Engineer: The target is muconolactone delta-isomerase.

Target sequence: MLFHVKMIVKLPVDMDPGKAFKLKADEKELAQGLMREGKWRRLWRIAGQYANYSVFDVASVQELHDTLMQLPLFPYMEIEVNPLCRHPSSIREDDSWSNLKKAGVRRPINPRHHNYKTRPEP

Starting nanobody, numbered sequentially along the chain: EVQLVESGGGLVQPGGSLTLSCAASGFDFSDYDFAWYRQAPGKKRELVAGVDIYGRTGYMDSVKGRFTISRDNAKNSVYLQMNSLRAEDTAVYYCAAAAAYEFFDVYWGQGTLVTVSS

The predicted pose of the binder on its target:
Amino acid sequence: MLFHVKMIVKLPVDMDPGKAFKLKADEKELAQGLMREGKWRRLWRIAGQYANYSVFDVASVQELHDTLMQLPLFPYMEIEVNPLCRHPSSIREDDSWSNLKKAGVRRPINPRHHNYKTRPEP
Amino acid sequence: EVQLVESGGGLVQPGGSLTLSCAASGFDFSDYDFAWYRQAPGKKRELVAGVDIYGRTGYMDSVKGRFTISRDNAKNSVYLQMNSLRAEDTAVYYCAAAAAYEFFDVYWGQGTLVTVSS
């Protein structure tokens, strides 16, 4: 199942800097693990915010919830979830959940400027 | 290209002092939080100290009062002053940087070895 997820991170202004750093580092490690598993399928920064638009590919709403709760930053997030289905006008095969999208973490061999320019709208 | 280059590691006796330095380049230094981590043989890398973009600091309990992290935005450098060194402080020390406003933007240096031994 595909889910669009908006995550806004709001750390307390007086949080211990060592704790804040560790939360960010631990989050990166867990998130990259989920990306390698194909569960965290898309991730974009919302420009100008400590926030992202993401697409998750998991088996159920319960699995999505459990996955989000594992994130070290979860207690400090405002989260919006929208379940997705395939749009009938779509011509892209990657608009649906498939085993190739979960298993096929493939880097583009031509990373011109090392930028993916597609950005989610606010 | 982001680079973090640690220096100042070495052999020191128990109770001694050492200053680690981390030179950062390839990004706007003032937009990044920094930390020192360490990894002893056979152990996971652990946080030692952190400093944020506002200069606020935090420490793991075992180093509080002995270690001081600082940053110098004019020199693009982070320091770890280590005093009253103990055998259990022996590790490879890593400088790490995270963008203050970016998710998953964490960079690591190559590490510098600190050995505390008689």

Analyst: All structures and effects of substitutions here are computed predictions, not measurements.

Engineer: The first step is A97F in CDR3, where the binder's Ala97 only grazes the target's Phe21. What happens?

Analyst: It is predicted to impair binding, so the starting design remains the parent. No reliable pose emerges, but there may be too little room for a ring.

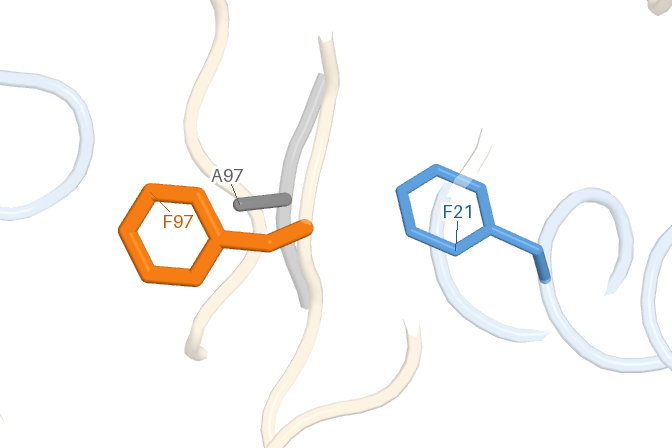
A97F is shown with the old side chain in gray, the new one in orange and the target's Phe21 in blue. Dashes in these pictures mark polar contacts in a single prediction; a bond that most other predictions lack is treated as absent in the text.

Engineer: What about A97Q/F104W? The binder's Phe104, also in CDR3, rests against target Glu27, Lys28, Ala31, Met35, Trp40 and Leu43.

Analyst: The pair scores below the parent and is dropped. Its placement is uncertain, and either larger side chain could cause crowding.

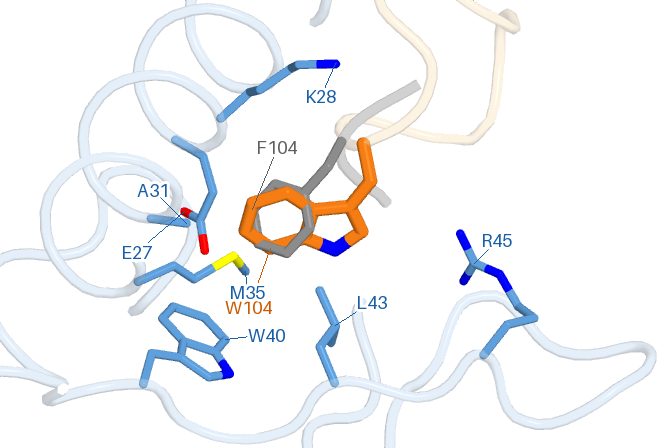
F104W is shown among target residues including Lys28, Met35 and Trp40.

Engineer: Next is Y101F/F104L/V106L. The backbone of binder Tyr101 hydrogen-bonds to target Arg45, and binder Val106 lies against target Ala25 and Lys28.

Analyst: This is predicted to improve binding and becomes the parent. Phe101 keeps the backbone bond. Leu104 covers a smaller target patch of Lys28, Ala31 and Leu43, while Leu106 also reaches target Phe21. Leucine may fit this helical surface better, but the step cannot separate the three effects.

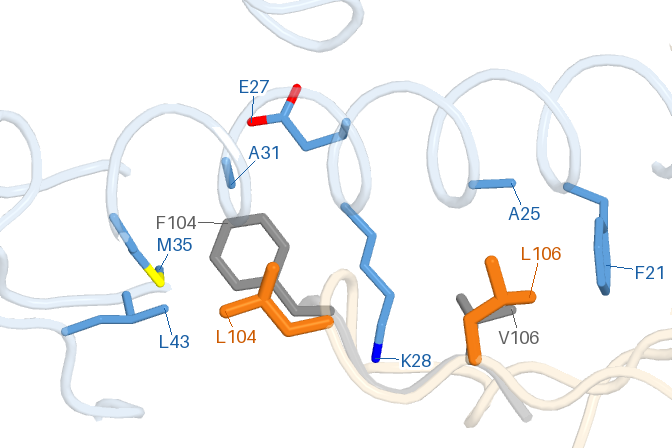
F104L and V106L are shown with target residues including Phe21, Ala25, Lys28 and Ala31.

Engineer: How does V51D/T57F/E102Y fare? In CDR2, Val51 brushes target Pro17, and Thr57 brushes target Asp16 and Pro17. In CDR3, Glu102 forms a salt bridge with target Arg45.

Analyst: It scores far below the parent, which stays. With no dependable pose the cause is unclear, though a charge at the usually inward-facing position 51 could disturb the nanobody's fold.

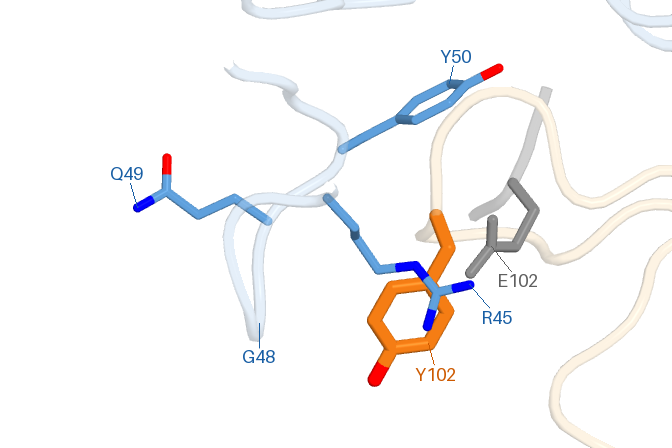
E102Y is shown beside target Arg45, Gly48, Gln49 and Tyr50.

Engineer: And E102R alone, reversing the binder's charge in that salt bridge?

Analyst: It is predicted to be advantageous and is carried forward. Arg102 lies against target Arg45 despite their like charges. Binder Phe101 trades its backbone bond to Arg45 for packing against target Tyr50, and binder Leu106 gains target Lys24. Arginines can stack, and the added packing may outweigh the repulsion.

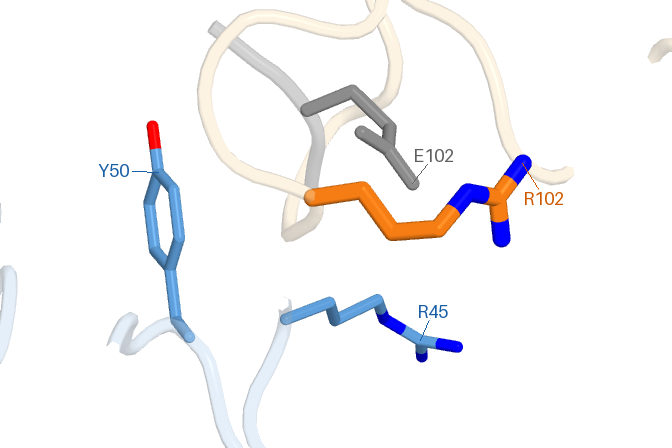
E102R is shown with target Arg45 and Tyr50.

Engineer: What does A100S do? Ala100 in CDR3 hydrogen-bonds through its backbone to target Lys24.

Analyst: It is predicted to be very damaging and is not kept. The binder has no clear placement. Serine could make the same backbone bond, so that contact does not explain the result.

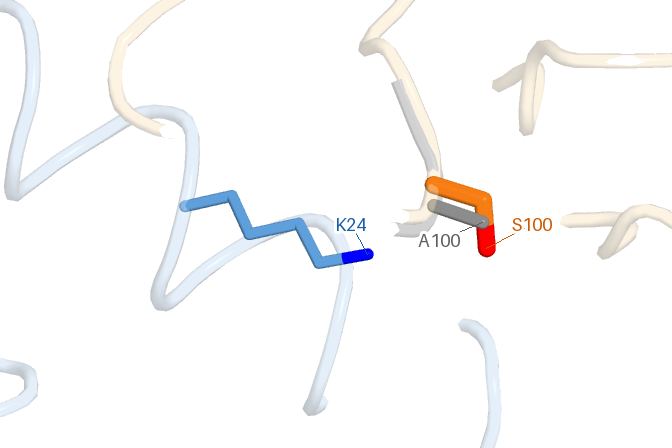
A100S is shown next to target Lys24.

Engineer: Consider D33S/R56K/G58H. Asp33 in CDR1 touches target Phe21 and forms a salt bridge with Lys24. In CDR2, Arg56 hydrogen-bonds to the backbone of target Val13, and Gly58 skims target Asp16, Pro17 and Gly18.

Analyst: That variant falls far below the parent and is set aside. Its pose is unresolved. Serine gives up the charge, lysine may miss the backbone bond, and histidine may crowd the target, so any of them could contribute.

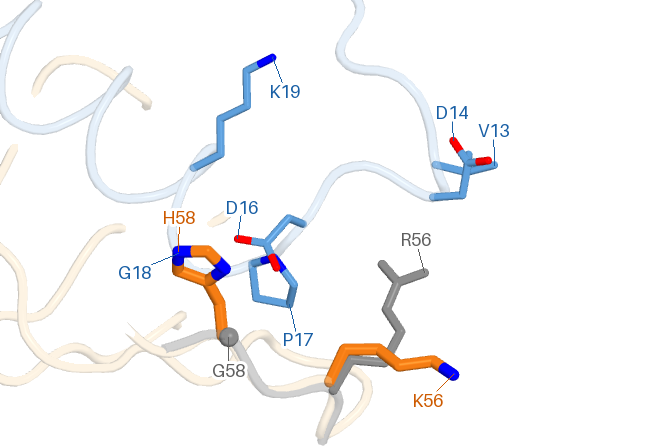
G58H and R56K are overlaid on the parent's pose near target Val13, Asp16, Pro17 and Gly18.

Engineer: What about F101T, at the binder ring that now meets target Tyr50?

Analyst: Predicted binding is greatly impaired, so Phe101 stays. Threonine hardly reaches target Arg45, Gln49 and Tyr50. Binder Phe103 also loses target Leu73, and binder Leu106 loses target Lys24, suggesting that a ring at 101 helps position the rest of the loop.

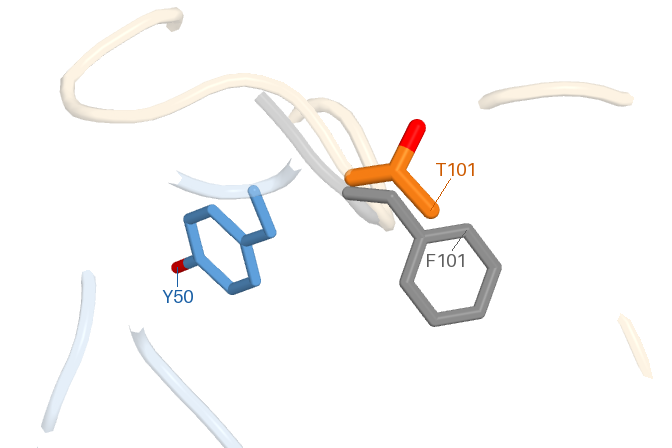
F101T is shown beside target Tyr50.

Engineer: The next step is F34L/G58D/A99L. All three binder residues make only glancing contact: Phe34 with target Phe21, Gly58 with the stretch around Pro17, and Ala99 with Lys24.

Analyst: It scores far below the parent and is discarded. No trustworthy pose shows why. Position 34 normally faces the nanobody's core, and aspartate at 58 might repel target Asp16, but neither effect is isolated.

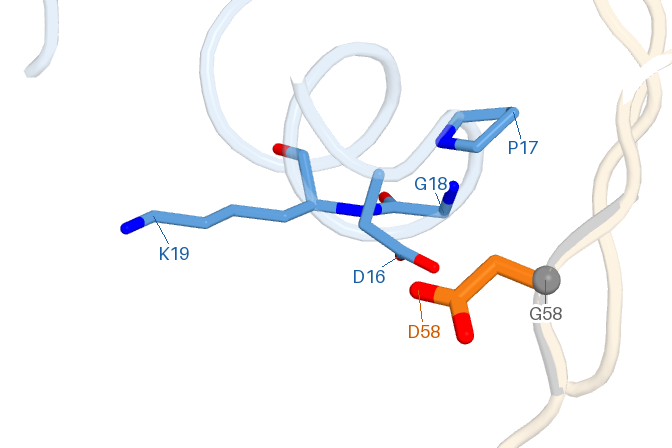
G58D is laid onto the parent's pose beside target Asp16, Pro17, Gly18 and Lys19.

Engineer: And F103R? Phe103 in CDR3 sits among target Val9, Glu27, Trp40, Leu43, Asn52, Leu73 and Met77.

Analyst: The substitution is predicted to be severely damaging, and the parent stands. No convincing complex forms. This pocket is largely hydrophobic, so burying a charge there is probably costly.

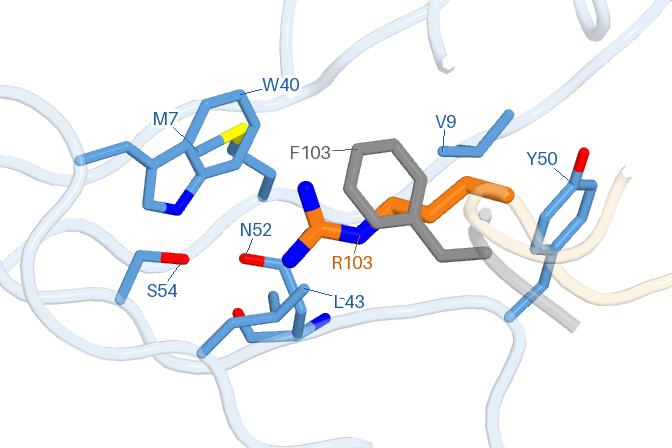
F103R is placed on the parent's pose among target residues including Val9, Trp40 and Leu43.

Engineer: What happens with L106D? Binder Leu106 contacts Phe21, Lys24, Ala25 and Lys28 along the target helix.

Analyst: It is predicted to impair binding sharply and is dropped. The pose is uncertain, but this spot likely needs nonpolar contact with the ring, the alanine and the lysines' carbon chains, which aspartate supplies poorly despite its complementary charge.

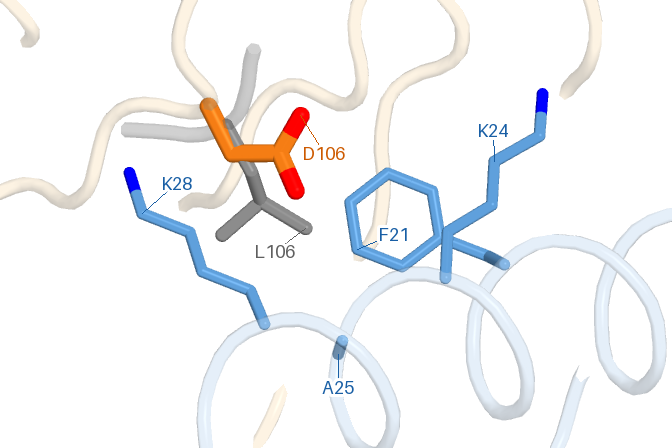
L106D is overlaid on the parent's pose with target Phe21, Lys24, Ala25 and Lys28.

Engineer: How about F34M/R102D/F103L? In the binder, Phe34 grazes target Phe21, Arg102 lies against target Arg45, and Phe103 occupies the pocket.

Analyst: Together they score far below the parent, which is retained. There is no settled pose. Leucine may underfill the pocket, although the other substitutions could matter as much.

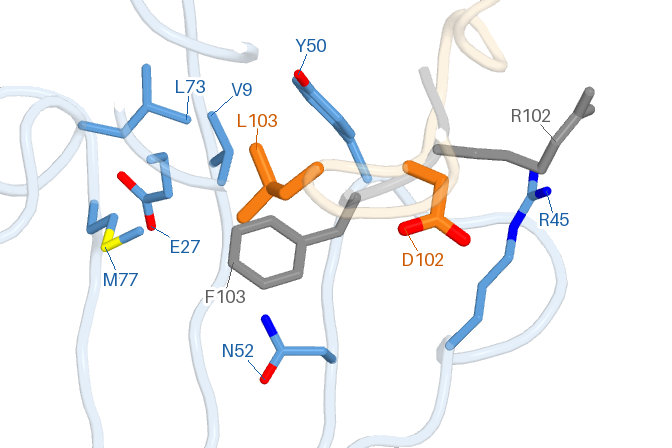
F103L and R102D are shown with target residues including Val9, Arg45 and Leu73.

Engineer: Next comes A35V/A97M. Binder Ala35 in CDR1 sits against target Phe21, which binder Ala97 just brushes.

Analyst: The pair is predicted to be highly damaging and is not adopted. It cannot be placed reliably. As with the earlier variants at 97, extra bulk may distort the binder surface that receives Phe21.

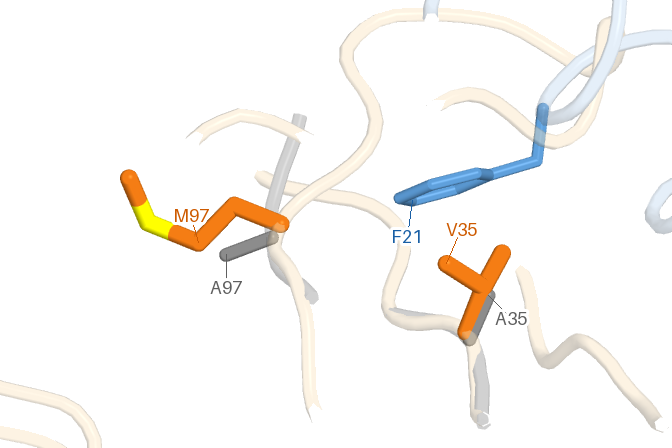
A35V and A97M are laid onto the parent's pose near target Phe21.

Engineer: What of F101P/F103L, changing the binder rings that meet target Tyr50 and the pocket?

Analyst: Predicted binding suffers greatly, so both rings stay. No clear pose results. Proline could bend the loop unfavorably, and losing either ring could cost packing.

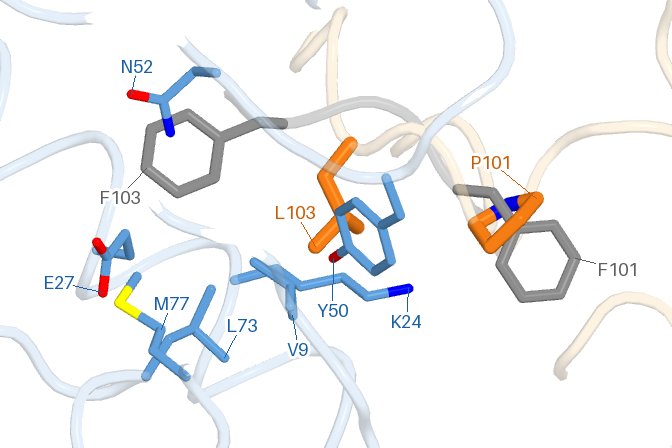
F103L and F101P are overlaid on the parent's pose near target Val9, Tyr50 and Leu73.

Engineer: And F101Y/L106V, which restores two starting residues? Binder Phe101 touches target Tyr50, while Leu106 spans the target helix from Phe21 to Lys28.

Analyst: This scores above the parent and replaces it. Tyr101 still meets Tyr50, and Val106 keeps target Ala25 and Lys28, including the backbone bond to Lys28. Binder Leu47 gains target Phe21, and binder Ala98 gains target Lys24. The smaller valine may let the helix settle closer, though tyrosine could also contribute.

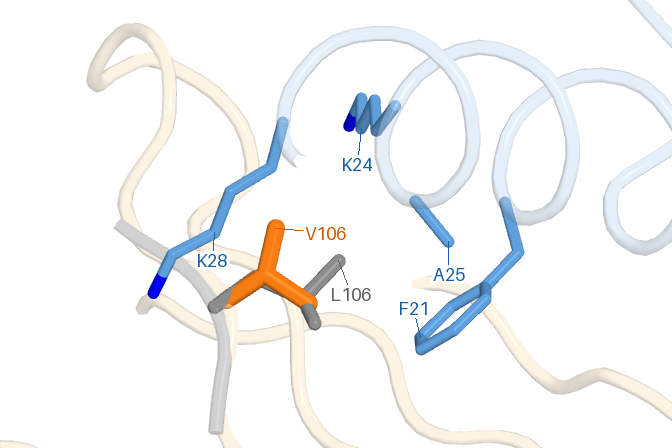
L106V is shown against target Phe21, Lys24, Ala25 and Lys28.

Engineer: What does Y101I/L104N do? Binder Tyr101 rests on target Tyr50, and binder Leu104 now touches target Glu27, Lys28 and Ala31.

Analyst: It is predicted to impair binding severely and is discarded. Its placement is doubtful. Losing the ring at 101 may hurt, as with threonine, and asparagine may be too polar to replace leucine.

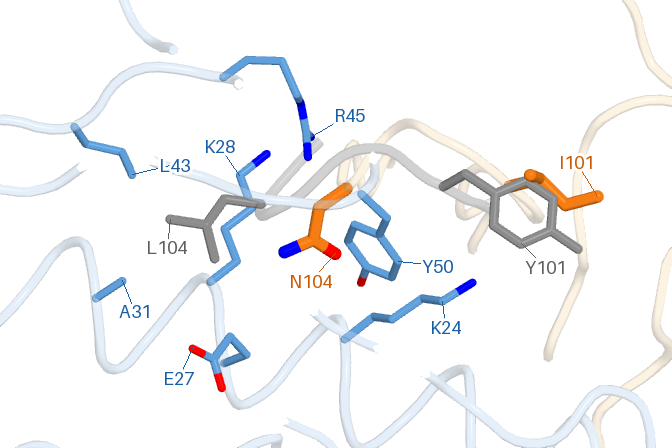
L104N and Y101I are shown with target residues including Lys28, Ala31 and Tyr50.

Engineer: How does F34M/F103L fare, changing the binder residues near target Phe21 and in the pocket while keeping Arg102?

Analyst: It lands far below the parent, again without a reliable pose, and is dropped. The pair is therefore unfavorable even without aspartate at 102, but a disturbed core and an underfilled pocket both remain possible.

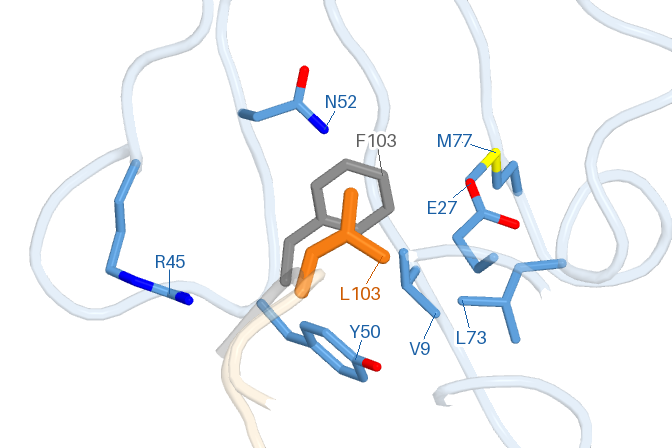
F103L is shown among target residues including Val9, Leu73 and Met77.

Engineer: And A99E? Ala99 in CDR3 only skims target Lys24.

Analyst: The substitution is predicted to be strongly damaging, so alanine stays. Glutamate finds no lasting partner. Binder Leu47 loses target Phe21, while target Lys24 loses both its packing with Ala98 and its bond to the Ala100 backbone, suggesting that the binder's loop shifts.

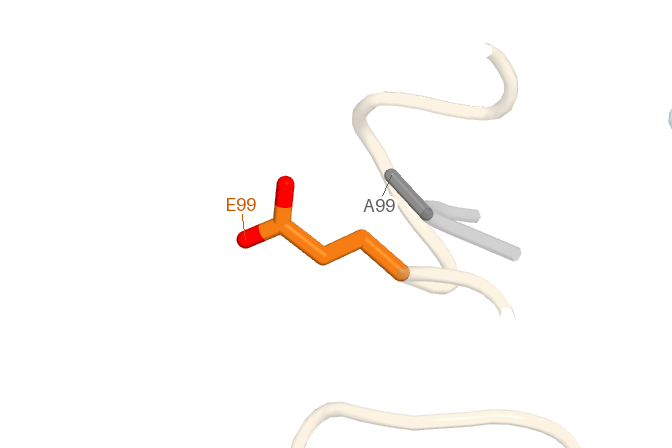
A99E is shown with no target residue close enough to draw.

Engineer: Which design comes out best overall?

Analyst: The parent established by F101Y/L106V. Its net change is E102R/F104L, and it scores far above the start, with a confidently predicted interface.

Final sequence: EVQLVESGGGLVQPGGSLTLSCAASGFDFSDYDFAWYRQAPGKKRELVAGVDIYGRTGYMDSVKGRFTISRDNAKNSVYLQMNSLRAEDTAVYYCAAAAAYRFLDVYWGQGTLVTVSS

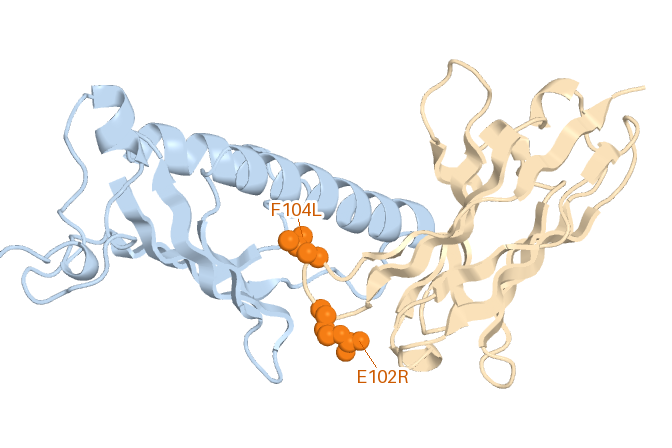
The final complex is shown with the target in pale blue, the binder in pale orange and the E102R/F104L side chains as orange spheres.

Engineer: What does this target want from a binder?

Analyst: The predictions favor a CDR3 with phenylalanine at 103 in the hydrophobic pocket, an aromatic ring at 101 against target Tyr50, and arginine over glutamate at 102 beside target Arg45. Along the target helix they favor nonpolar side chains, with leucine at 104 and valine at 106 in the best combination.

Target Phe21 is cradled by binder Asp33, Ala35, Tyr37, Leu47, Ala96 and Ala98. Asp33 and the Ala100 backbone hold target Lys24, while binder Asp52 and Arg56 meet target Pro17 and the Val13 backbone.

Single substitutions argue against arginine at 103, acidic residues at 99 or 106, threonine at 101, serine at 100 and a ring at 97. Changes at 33, 34, 35, 51 and 56 to 58 fare poorly only as tested in combinations, so the predictions favor keeping those residues with less certainty.